# Side-chain preferences at the interface of a minibinder and a Chloroflexota ATP-binding protein

The target was an ATP-binding protein from a Chloroflexota bacterium: MTSERPLLQRDVEYRPAVPASLEAIHSELDQFCTLVSSELKASVTERWKLEFFTACSEICANIIQHAFTGSHQQGTMLLHLSLYGDRIEVEITDDGVLFDEQPGATDPASGPDAGIPESGRGLQVARALMDTVRYRRSEESKNQWLLVKKLP

The starting design was a 63-residue minibinder: SDLDEEIIEYLEEKIEQLQEDIDEIEAGSDDSEEDREELADLRAEKKFKEIRLRRHLRFVARQ

The site was a helical surface engaged by two binder helices. The first lay against target residues Glu118 to Leu129, while the second ran from target Pro19 across Phe53 and Leu50 to Glu46. Both reached target Arg47 and Glu58. All structures and binding outcomes were in silico predictions, reflecting a model's assessment of the interface rather than measurement. Each candidate was made from, and compared with, the best design so far, termed the baseline.

## Polar contacts along the two helices

The first candidate was K14Q/H56M/R62K. Binder Lys14 and Arg62 had formed salt bridges with target Glu118 and Glu46, respectively, while His56 lay against target Leu50 and hydrogen-bonded to Thr54. The result was a large predicted loss. Met56 retained the Leu50 contact, but the hydrogen bond and salt bridges disappeared. New polar contacts elsewhere apparently did not compensate, although no single mutation could be blamed.

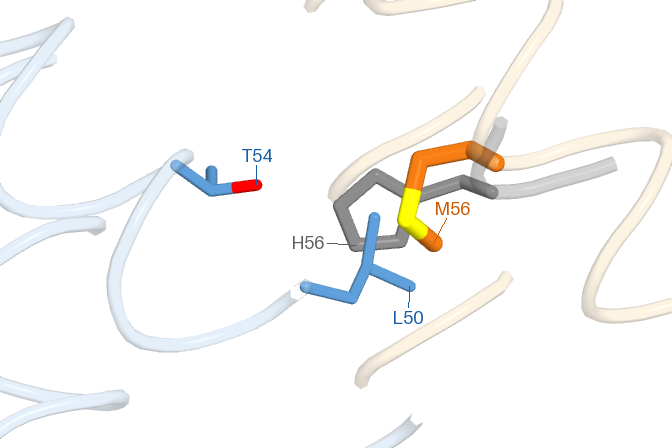
H56M beside target Leu50 and Thr54, with the old side chain in gray, the new one in orange and target residues in blue. Each close-up shows one of several predicted models, with close polar atoms joined by dashes; some don't hold up in repeat predictions, and the text doesn't count them.

Q17K altered a binder glutamine with no consistent target partner. Predicted binding was essentially unchanged. The lysine likewise found no partner, which probably explained why its charge mattered little.

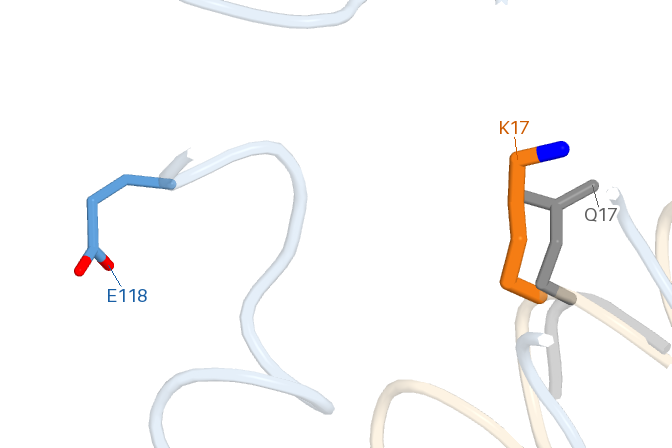
Q17K, shown with target Glu118.

Y10R/R62H replaced binder Tyr10, which hydrogen-bonded to target Glu58 and rested against Arg121, Gly122 and Val125, together with the arginine paired with target Glu46. A large predicted loss followed. The binder adopted a different pose, with His62 contacting target Arg47 and Leu50. Binder Arg10 sat beside target Arg121, suggesting that charge repulsion compounded the removal of the aromatic ring.

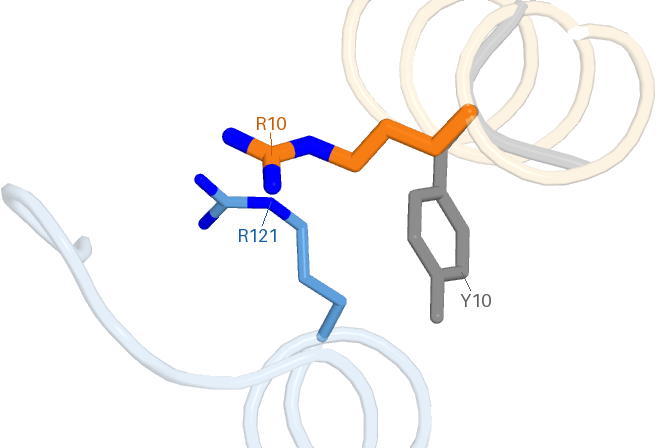
Y10R near target Arg121, with the old binder laid onto the new pose.

## The second helix over target Leu50 and His26

H56W exchanged the binder histidine at target Leu50 and Thr54 for tryptophan. This produced a predicted gain and became the baseline. Trp56 preserved those contacts, including the hydrogen bond, and also reached target Glu51 and Leu129. The larger indole probably buried more surface while still offering a polar NH group.

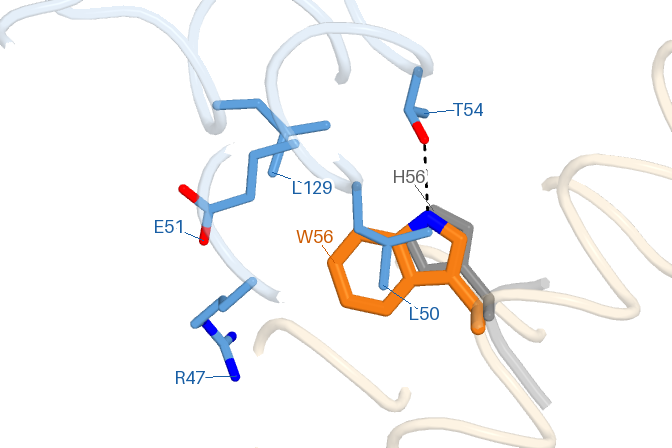
H56W among target Arg47, Leu50, Glu51, Thr54 and Leu129.

D41F/F48H/W56K changed that tryptophan along with binder Asp41, which touched target Pro19, and Phe48, which covered target Leu22, Glu23 and His26. The predicted loss was large. In a shifted pose, Phe41 gained broad packing and His48 hydrogen-bonded to target Glu23 and His26. Lys56, however, gave up most of the indole's contacts and brought positive charge near target Arg47, a plausible but unisolated cause.

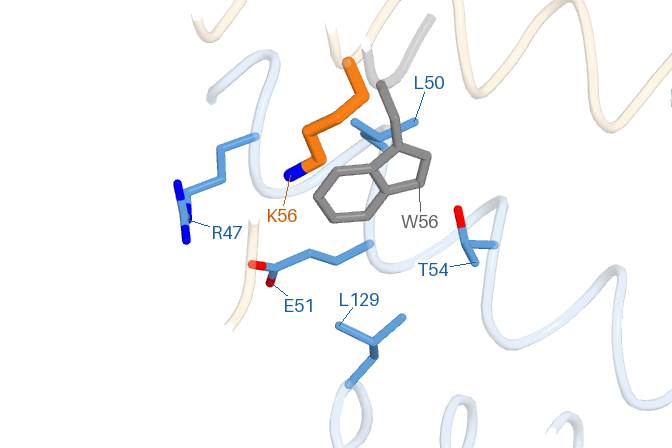
W56K with target Arg47, Leu50, Glu51, Thr54 and Leu129.

F48Y added a hydroxyl to the binder ring lying on target Leu22, Glu23 and His26. The prediction scarcely moved. Tyr48 covered the same residues, and its hydroxyl appeared to contribute nothing further.

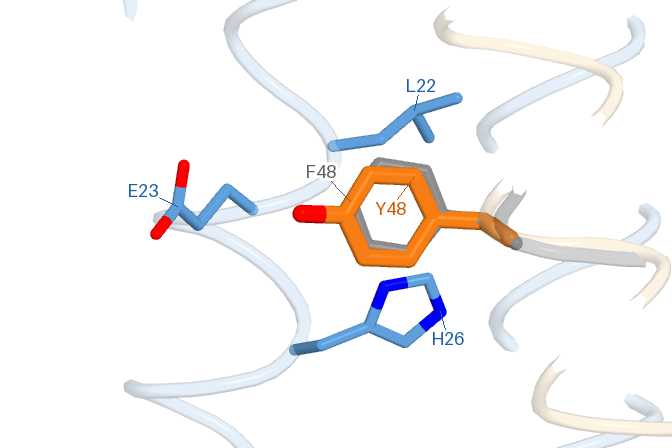
F48Y against target Leu22, Glu23 and His26.

K49E/W56V/R62K replaced binder Lys49 and Arg62, the salt-bridge partners of target Glu58 and Glu46, and the tryptophan over target Leu50. No appreciable change was predicted. Those bridges vanished and Val56 only grazed target Leu50 and Thr54. Meanwhile, binder Lys14 paired with target Glu58, and binder Leu3 and Glu45 settled against target Ala128 and Pro19. These contacts may have compensated, making the tryptophan dispensable in this combination.

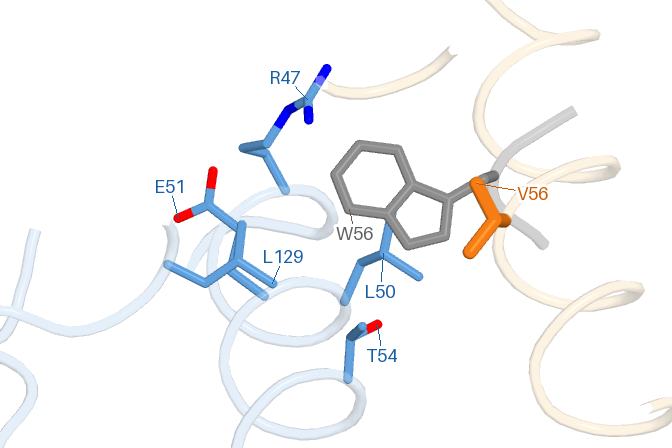
W56V, shown with target Arg47, Leu50, Glu51, Thr54 and Leu129.

In A44V/F48V, valines replaced binder Ala44, beside target Pro19, and Phe48, over target Leu22, Glu23 and His26. The pair gave a predicted gain and was carried forward. Val44 extended to target Glu23, whereas Val48 made only light contact. Binder Glu45 now met target Pro19, and binder Lys47 formed a salt bridge with Glu23. Redistributing bulk may have seated the helix better, but neither mutation was tested alone.

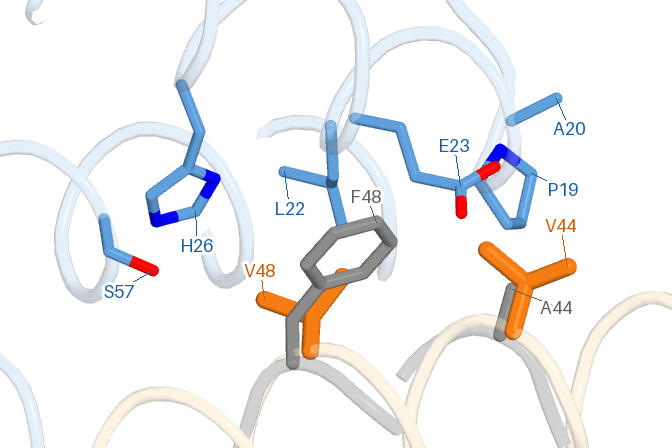
F48V and A44V facing target Pro19, Ala20, Leu22, Glu23, His26 and Ser57.

## The interface margins and the first helix

E13A/V44E/F59V altered three separate binder sites: Glu13, paired with target Arg121; Val44, on target Pro19 and Glu23; and Phe59, on target Glu46, Arg47 and Leu50. The candidate showed a predicted loss. Ala13 made no lasting contact, Val59 no longer reached Glu46, and Glu44 lay near the similarly charged Glu23. Repulsion, the missing salt bridge and reduced packing could each have contributed.

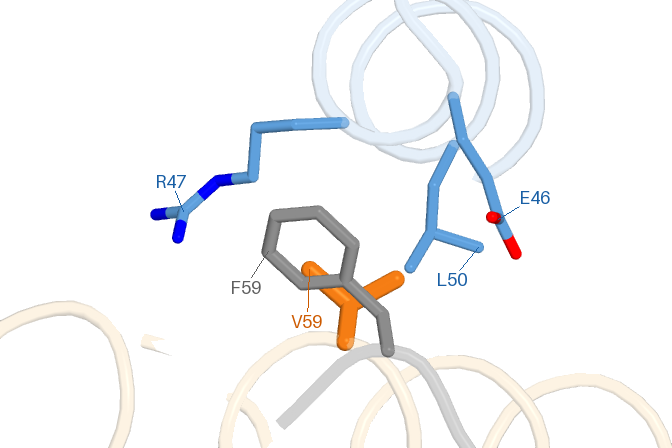
F59V beside target Glu46, Arg47 and Leu50.

L3E/Y10W/R55E enlarged the binder ring between target Glu58 and Gly122. It also replaced binder Leu3, which brushed target Ala128 and Leu129, and Arg55, which brushed target Leu50. This led to a large predicted loss. The pose shifted, and Trp10 lay against target Glu58 and Val125 without the tyrosine's hydrogen bond, while binder Glu13 parted from target Arg121. The indole may have fitted poorly, although the added acids could also have been responsible.

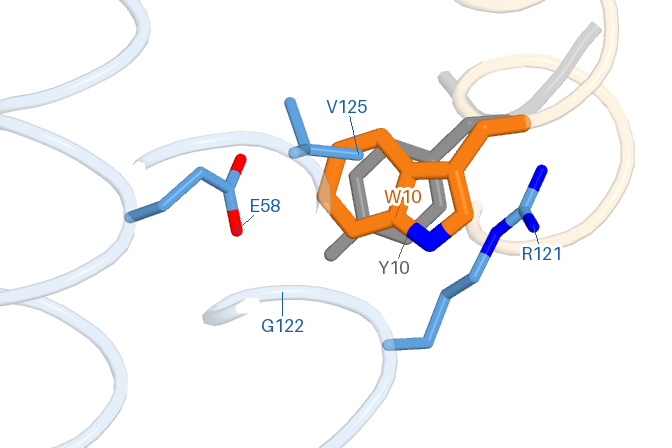
Y10W among target Glu58, Arg121, Gly122 and Val125.

E6A removed a binder glutamate that did not engage the target. The outcome was neutral. Ala6 also stayed clear of the interface, consistent with a tolerant position, though binder Val44 lost its packing against target Pro19.

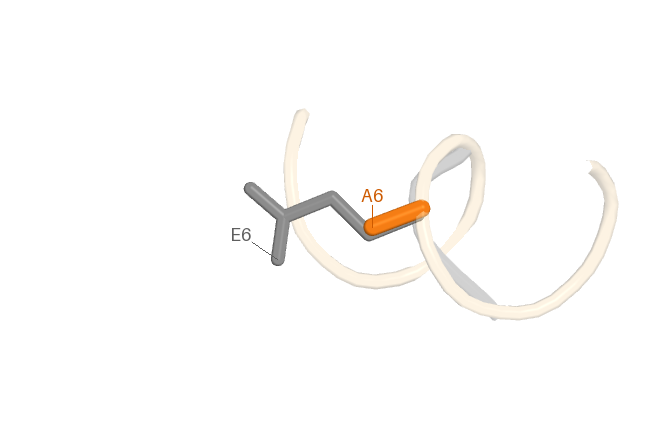
E6A, with no target residue close enough to be drawn.

I7L/Y10S/Q17R involved binder Ile7, on target Val125 and Leu129; Tyr10, hydrogen-bonded to target Glu58; and Gln17, now just within reach of target Glu118. A large loss was predicted. Leu7 maintained its packing and Arg17 formed a salt bridge with Glu118, but Ser10 had no stable contact, and binder Lys14 and Lys49 lost their bridges. Removal of the tyrosine seemed the likeliest cause, in keeping with the other substitutions there.

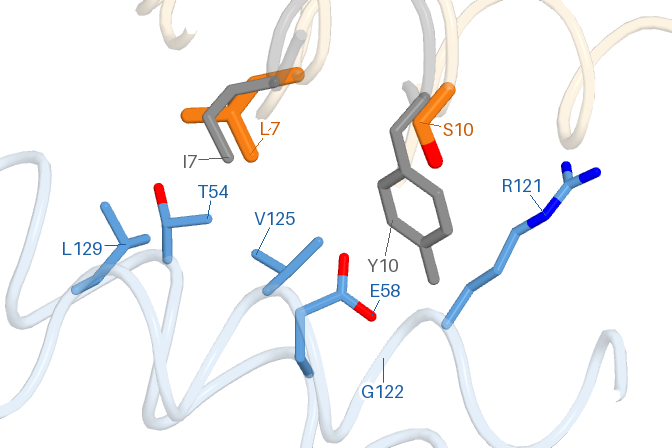
Y10S and I7L with target Thr54, Glu58, Arg121, Gly122, Val125 and Leu129.

L11R replaced a binder leucine that only skimmed target Glu58. On its own, it caused a large predicted loss. The binder could no longer be placed reliably, so contacts offered no explanation. Leu11 may have supported packing between the binder's helices, where a charged side chain would be costly to bury.

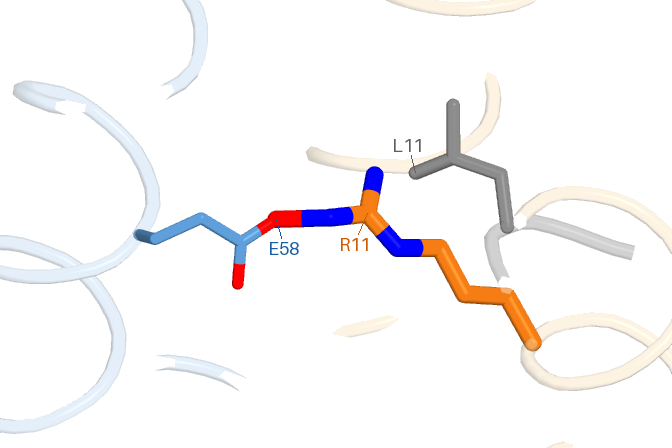
L11R, shown with target Glu58.

E13D shortened the binder acid paired with target Arg121. Predicted binding held steady. Asp13 preserved the salt bridge, suggesting that this pairing tolerated either side-chain length.

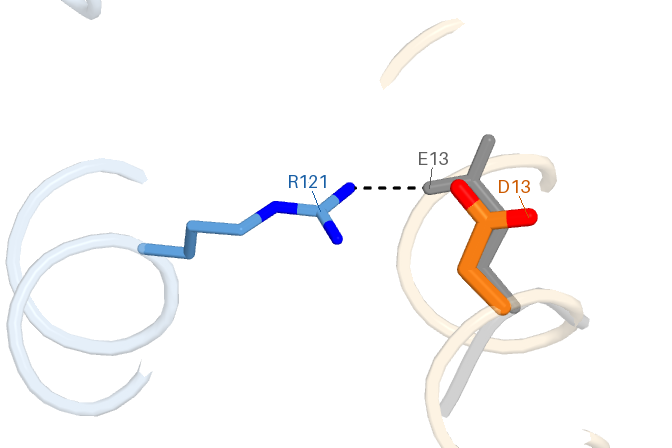
E13D beside target Arg121.

## The second helix from target Pro19 to Arg47

K47L/F59W changed binder Lys47, paired with target Glu23, and Phe59, lying over target Glu46, Arg47 and Leu50. Neither a gain nor a loss emerged. Leu47 kept only a glancing contact with Glu23, and Trp59 covered the same residues as phenylalanine. Either both mutations mattered little or their effects cancelled.

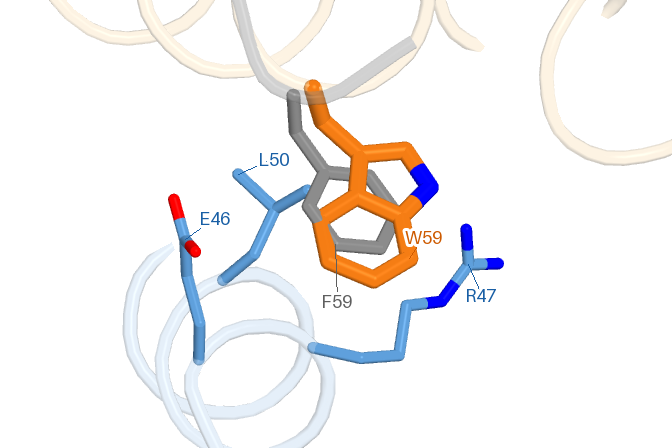
F59W against target Glu46, Arg47 and Leu50.

E34D/E45H/R52K altered binder Glu34, which had no regular partner; Glu45, on target Pro19; and Arg52, on target His26 and Phe53. A predicted gain made this the new baseline. Asp34 remained unengaged, while His45 added contact with target Gln65. Lys52 lay along target Phe53, Thr54 and Ser57, hydrogen-bonding to Ser57 and forming a salt bridge with Glu58. Binder Ile51 also met target His26 and Phe53, although binder Arg62 lost its bridge. The lysine's combination of packing and polar bonding offered a plausible explanation, but its contribution was not isolated.

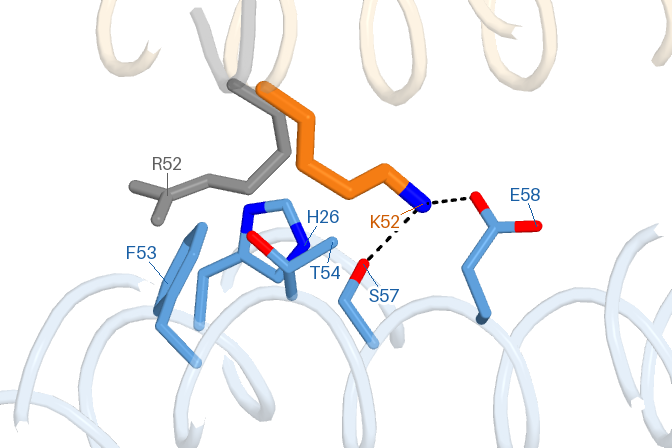
R52K among target His26, Phe53, Thr54, Ser57 and Glu58.

F59D put an acid in place of the binder ring on target Glu46, Arg47 and Leu50. The prediction remained level, and the baseline was retained. Asp59 still touched Leu50 and formed a salt bridge with Arg47, which perhaps offset the lost aromatic packing.

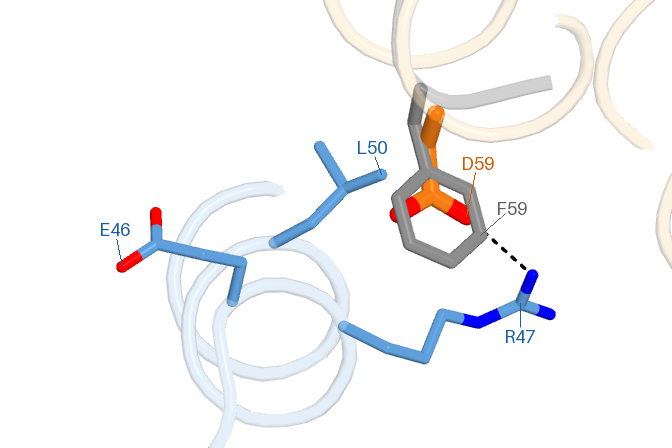
F59D with target Glu46, Arg47 and Leu50.

## The interface as a whole

The best design carried E34D/A44V/E45H/F48V/R52K/H56W: SDLDEEIIEYLEEKIEQLQEDIDEIEAGSDDSEDDREELADLRVHKKVKEIKLRRWLRFVARQ

It showed a large predicted gain over the starting design, and its interface was modelled with confidence.

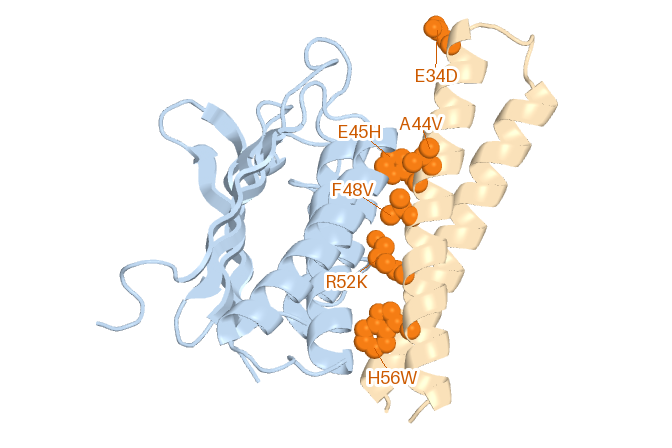
The final complex, with the target in pale blue, the binder in pale orange and side chains that differ from the start as orange spheres.

On the binder's first helix, the predictions favored Tyr10, with its ring against target Arg121, Gly122 and Val125 and a hydrogen bond to Glu58. Every candidate replacing it suffered a large predicted loss, though each carried other mutations. Around it, the best design retained hydrophobic Ile7 and Leu11, an acid at position 13 for target Arg121, and Lys14 for target Glu118.

On the second helix, the clearest preference was for tryptophan at position 56, spanning target Leu50, Thr54 and Leu129. Compact valines at binder positions 44 and 48 were favored together, as were His45 and Lys52 within their combination, the lysine reaching target Ser57 and Glu58. Binder position 59 accepted either an aromatic ring or aspartate, and the salt bridge from binder Arg62 appeared dispensable.

The predictions argued against arginine at binder position 11 and, less directly, against positive charges beside target Arg47 or Arg121 and negative charge beside target Glu23. Overall, they favored side chains matched to the local shape and charge, since added bulk or an extra salt bridge did not reliably bring a predicted gain.